# Substitutions in a minibinder against Hypoxic response protein 1

The target was Hypoxic response protein 1: MAYVSEVMNTRVVSVPSHEQVTKAAQLMSEHNIGSIPVVDNGQIKGMLTDRDIVLRCVAEGKDPTHVKVGDIMTTGTVYITPHQSVDDAVRMMSYEQIRRLPVVEDGKLAGIISLADLARMRDHTEVAQAICEISKP

The starting binder was: MSERRREDEDERRRISRKILRALIETAEEEIEELRAIIEKLEKSGGNGKLVKVFKKNLEWDEKFLKRFRKLLEELEKS

Structure prediction before any mutation:
Amino acid sequence: MAYVSEVMNTRVVSVPSHEQVTKAAQLMSEHNIGSIPVVDNGQIKGMLTDRDIVLRCVAEGKDPTHVKVGDIMTTGTVYITPHQSVDDAVRMMSYEQIRRLPVVEDGKLAGIISLADLARMRDHTEVAQAICEISKP
Amino acid sequence: MSERRREDEDERRRISRKILRALIETAEEEIEELRAIIEKLEKSGGNGKLVKVFKKNLEWDEKFLKRFRKLLEELEKS
């Protein structure tokens, strides 16, 4: 049984809620990621996605240099703890239709776990089983 | 003052196009990565429900990518 803490990435790219959308988009491009945790003083506030930027800023004709991440981010997203299983993480990613899941302990961002990272790790017994056992669309 | 507003709007559109191009490239790479994951899961043979969910995710990703491209076309018009 693999735990989230054993496979999560602890070097997490994040942005504060007061940051400009332009900076968040730059970070997404530089790190080749479609979502970034929003963190103020170590506390997770939500997730900003490429879809948030496009639909809530660009498509609405807003100036990306004047729109703050906190104004358009997704709140109420799911998080997982370091002590939960990789099976739980894959189920959550599948059920919530997300591929990057923040790992949070006591409200603080501890890491991030992604489907791509899990696919690269391919342990025939533990990670493959977790990926194979998701039950719902 | 009117010329300044026009210059500010042109700059806003330029920045938005740059952002959108970057996000399109990132989305394209993420879609290819998801396709590869789905292919690996299908070859392993024990994951029909998970494969179905990820194929649905892929459809949504492709739909959003198409919308991103259409928006970029609109922003590239004067």

All structures and binding outcomes described here were predicted by computation, and none was measured in an assay.

1. The first candidate changed the binder's I to H at position 15, T to L at 26 and L to M at 71, and scored below the starting design, which remained the incumbent. Each new side chain reached further across the target, with H15 hydrogen-bonding to D63, L26 adding M28 and M71 adding V54. However, binder S16, L23 and E29 lost packing, so the gains may have displaced better contacts.

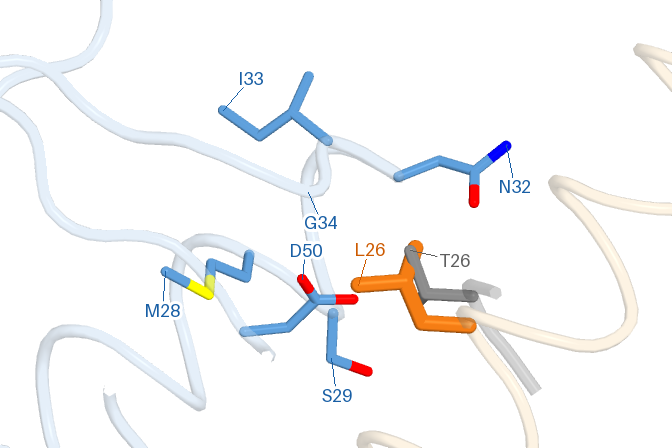
T to L at position 26 beside target M28, N32 and I33, with the old side chain gray, the new one orange and target residues blue. In every panel, a dashed line is a polar contact in that particular model; the text counts only contacts that most of the models share.

2. With L to F at position 20, E to A at 33, L to Y at 34 and F to V at 54, the modelled interface deteriorated sharply. No reliable binding arrangement emerged, leaving the cause unresolved. The original residues had packed against target V54, R99 and L115 and formed a salt bridge with R120.

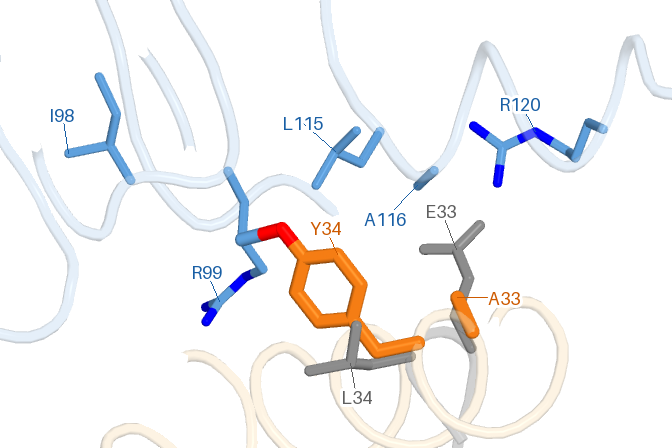
L to Y at position 34 and E to A at 33, near target R99, A116 and R120.

3. Substituting E to R at position 11, R to I at 12, T to V at 26 and N to A at 57 was predicted to be helpful. Binder R11 gained a salt bridge to target D63, against which I12 also packed. V26 kept the contacts with target N32 and I33, while A57 gave up target Q97. Better charge pairing was a plausible cause, although no substitution was tested alone. This candidate became the incumbent.

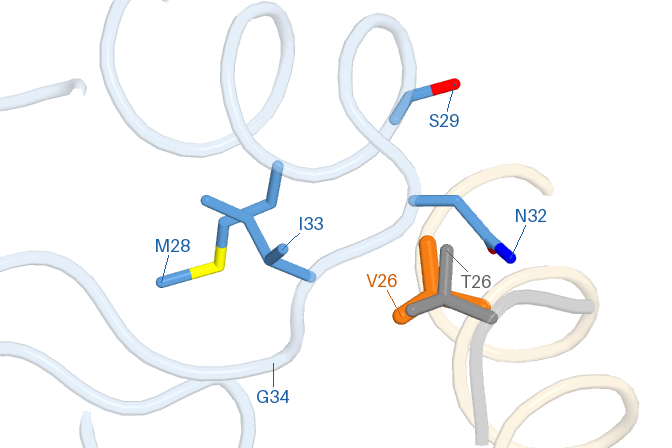
T to V at position 26, beside target N32 and I33.

4. A candidate carrying I to M at position 19, E to Q at 33 and G to N at 48 scored level with the incumbent and was not kept. M19 preserved the packing on target T22, A25 and P64 and added I53, perhaps offsetting the loss of position 33's salt bridge to target R120. N48 made no lasting contact.

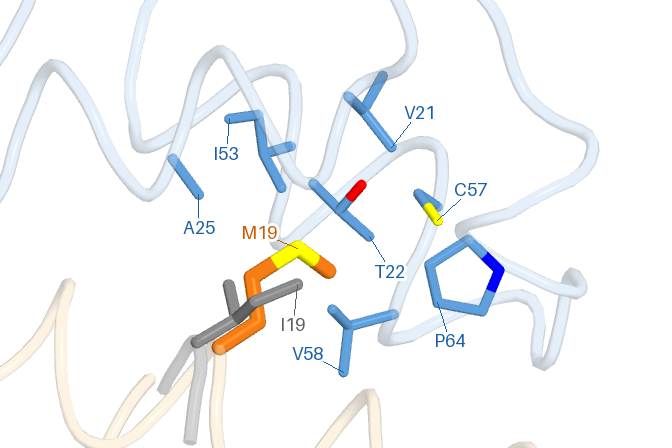
I to M at position 19, among target T22, A25, I53 and P64.

5. Binding was predicted to be far weaker after L to P at position 23, I to N at 37 and L to M at 50. The binder shifted: P23 lost target M28 and I53, N37 left target A119, and M50 moved to target A128. Proline lacks the backbone hydrogen that a helix needs and may have distorted the first helix.

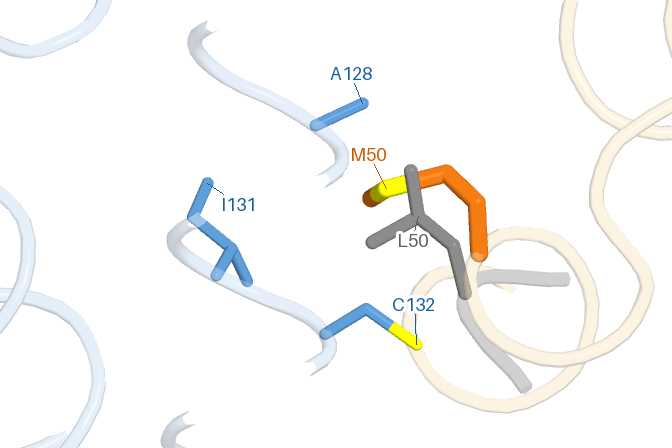
L to M at position 50 near target A128 and I131, with the old binder laid onto the new pose.

6. Together, L to F at position 23, I to V at 37 and F to Y at 54 were predicted to be harmless, and the incumbent stayed. F23 added target A25 and V54, V37 still met target A119, and Y54 hydrogen-bonded to the backbone of target L115. Losses elsewhere, including binder E30's hydrogen bond to target G34, may have cancelled these gains.

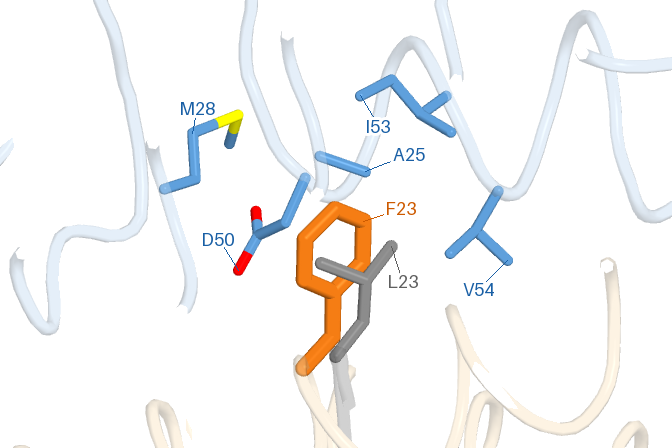
L to F at position 23, among target A25, M28, D50, I53 and V54.

7. The combination of I to A at position 19, L to K at 20, L to I at 23 and L to F at 50 scored far below the incumbent. The binder could not be placed with confidence. Shrinking I19 and putting a charge where L20 had covered target V54 and V58 plausibly undermined a hydrophobic patch.

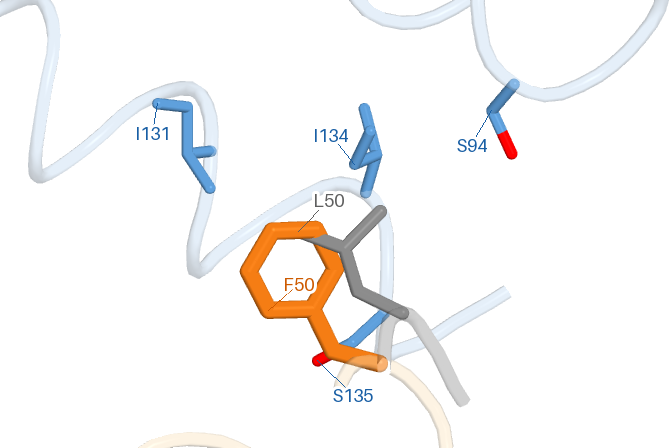
L to F at position 50 near target I131 and S135, with the variant laid onto the earlier design's pose.

8. Changing L to M at position 23, L to I at 41, F to H at 54 and D to S at 61 left predicted binding about the same, and nothing was carried forward. M23 still packed on target M28, and H54 hydrogen-bonded to the backbone of target L115. S61 gave up salt bridges to target R51 and R99, but binder E30 picked up R99, possibly compensating.

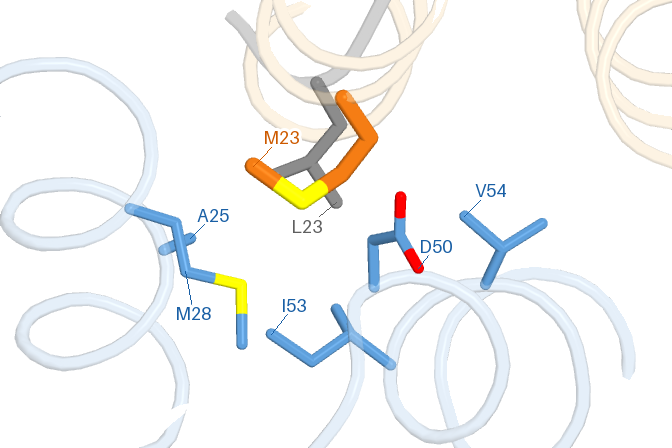
L to M at position 23, among target A25, M28, D50 and V54.

9. The substitutions K to T at position 49, L to Y at 50 and L to W at 71 were predicted to be harmful. T49 lost target S135 and P137, Y50 traded target I131 and S135 for V90, and W71 kept target A59 but lost V58. The large rings may have fitted poorly where leucines had sat.

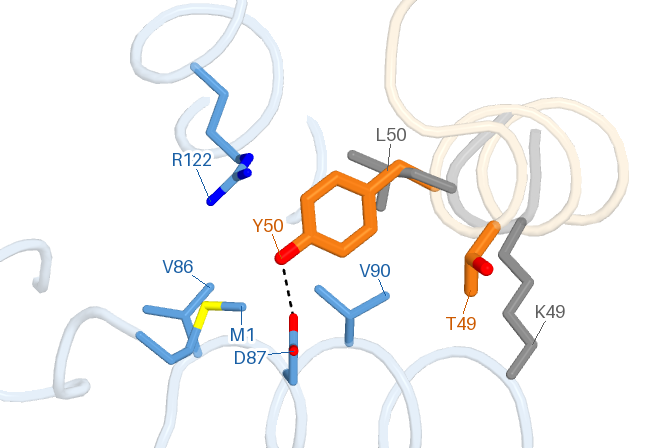
L to Y at position 50 and K to T at 49 near target D87 and V90, with the old binder laid onto the new pose.

10. The candidate with I to L at positions 12 and 15, K to P at 49 and D to S at 61 was predicted to bind more weakly. Both leucines kept the earlier contacts, but P49 lost target P137 and binder S16 left target V58. S61 offered a hydrogen bond to target R99 in place of salt bridges. Since candidate 8 had tolerated that serine, it could not clearly be blamed.

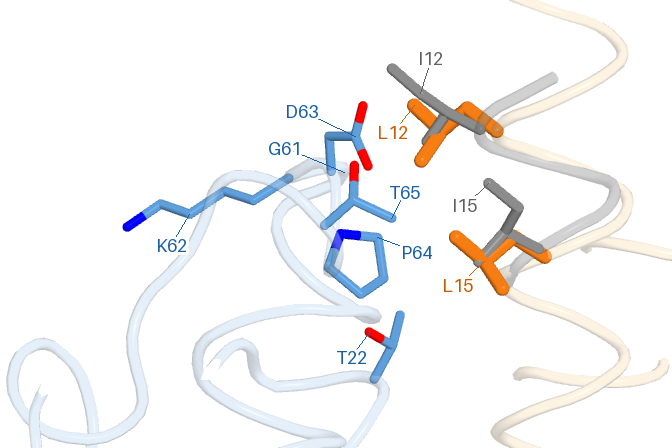
I to L at positions 12 and 15, beside target T22, D63 and P64.

11. After A to N at position 22, E to T at 25, L to S at 50 and R to I at 67, the modelled interface was neither better nor worse, and the incumbent stood. N22 packed against target S29, while S50 let go of target I131 and S135. The leucine's contacts therefore seemed dispensable, at least in this combination.

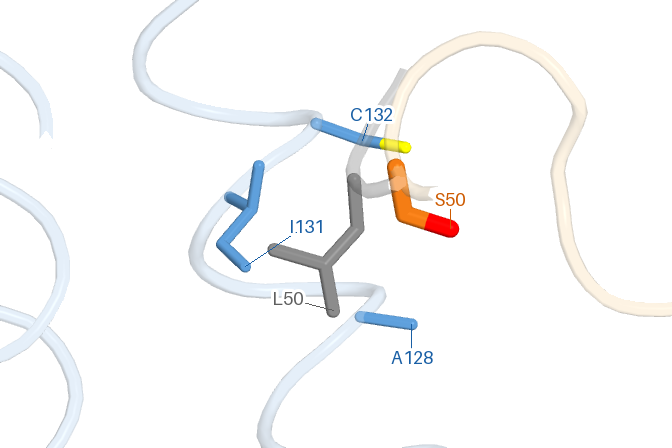
L to S at position 50 near target I131 and C132, with the old binder laid onto the new pose.

12. Introducing S to T at position 16, L to R at 41, L to K at 50 and L to I at 71 was predicted to be very harmful. R41 gained a salt bridge to target D123, but K50 found no stable partner, and I71 only grazed the target where leucine had covered V58 and A59. As serine had been tolerated at 50, the added charges or the looser packing at 71 were likelier causes than lost contact at 50.

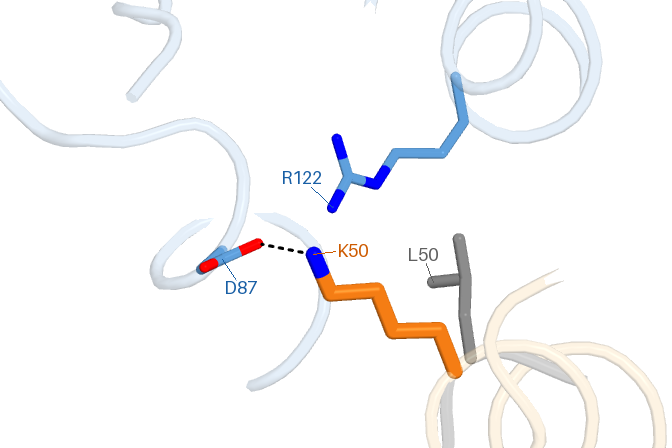
L to K at position 50 near target D87 and R122, with the old binder laid onto the new pose.

13. The set of K to I at position 40, V to Y at 53 and L to M at 75 scored about even with the incumbent and was not adopted. Glancing contacts gave way to packing on target R122, S94 and V58, respectively. Binder L71 lost V58, so M75 may simply have taken over its role there.

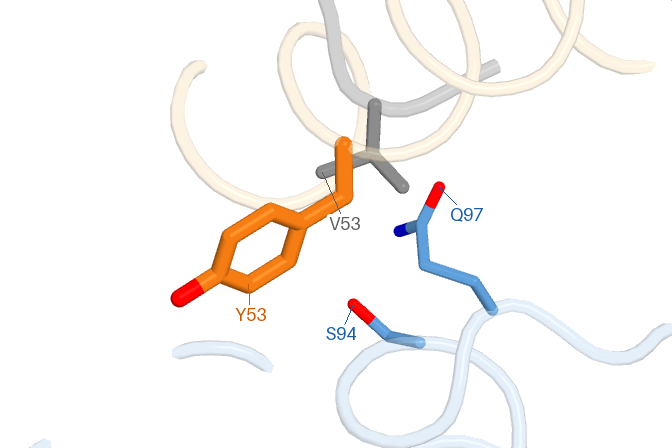
V to Y at position 53, beside target S94 and Q97.

14. Exchanging R to K at position 21, N to D at 47, K to G at 49 and E to A at 59 was predicted to be harmless, leaving the incumbent in place. Positions 21 and 59 had no persistent contacts before or after. D47, in the binder's loop, and G49 released target C132, S135 and P137, suggesting that this edge contributed little.

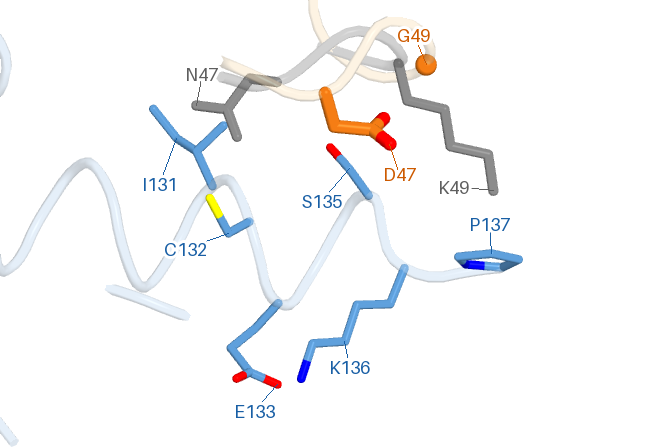
N to D at position 47 and K to G at 49, near target C132, S135 and P137.

15. With R to K at position 11, L to Y at 23, V to Y at 26 and F to W at 54, the binder was predicted to bind far more weakly. K11 lost the salt bridge to target D63, and Y23 lost target M28 and I53. Y26 hydrogen-bonded to target G34 in place of binder E30, and W54 broadened its packing. Two tyrosines a helical turn apart may have crowded the site.

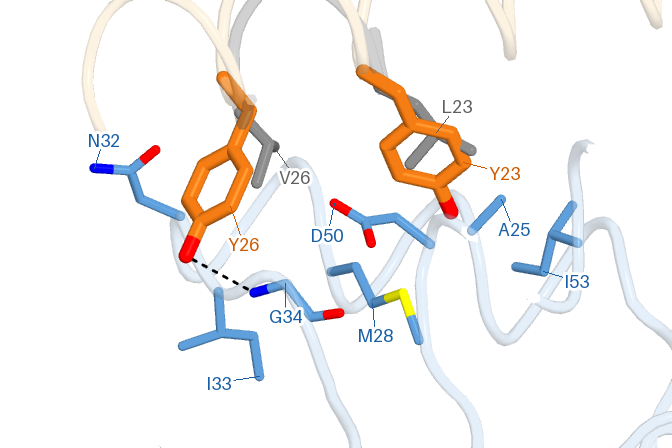
V to Y at position 26 and L to Y at 23, near target M28, G34 and D50.

16. When F to Y at position 54, W to D at 60 and F to W at 64 were combined, the modelled interface improved, giving a new incumbent. Y54 hydrogen-bonded to the backbone of target L115 and reached A119. D60 formed a salt bridge with target R51, which W60 had only brushed, and W64 covered target L55 as well as R51. Binder E30 also paired with target R99. Since Y54 had appeared in candidate 6 without net benefit, the substitutions around R51 may have mattered more, although none was isolated.

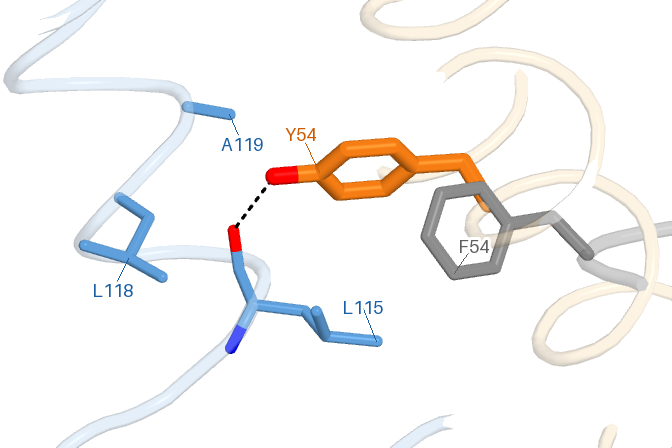
F to Y at position 54, beside target L115, L118 and A119.

The best design was candidate 16, which also carried the substitutions of candidate 3. It scored above the starting binder and had a confidently predicted interface.

Its sequence was: MSERRREDEDRIRRISRKILRALIEVAEEEIEELRAIIEKLEKSGGNGKLVKVYKKALEDDEKWLKRFRKLLEELEKS

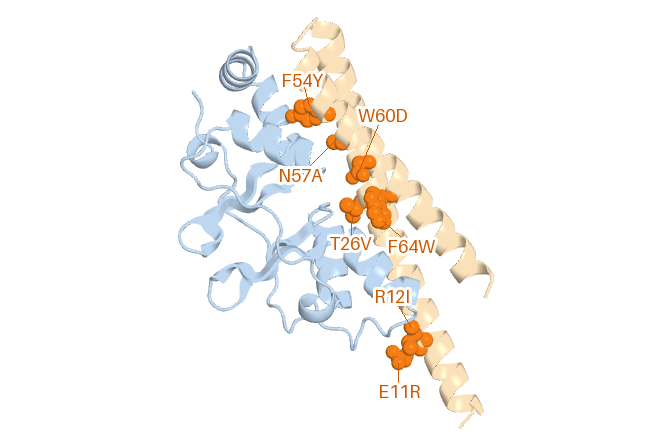
The final complex, with the target pale blue, the binder pale orange and side chains that differ from the start as orange spheres.

The predictions favored a hydrophobic face on the binder's first helix, with I19, L20 and L23 covering target A25, M28, I53 and V54, and a compact V26 beside target I33. Methionine was tolerated at 19, and methionine or phenylalanine at 23. On the second helix they favored aromatic residues at 64 and 68 over target R51, leucine at 71 against target V58 and A59, and a moderately sized ring at 54 beside target L115.

Around this packing, the preferred design matched the target's charges: arginine at binder position 11 met D63, and acidic residues at 30, 60 and 61 met R51 and R99. Contacts from binder positions 47 to 50 appeared less important.

The predictions disfavored combinations containing proline at 23 or 49, lysine or phenylalanine at 20, larger residues at 26, or replacements for leucine at 71. Because substitutions always came in groups, each of these preferences remained an inference. New contacts often brought no predicted benefit when established ones were lost alongside them.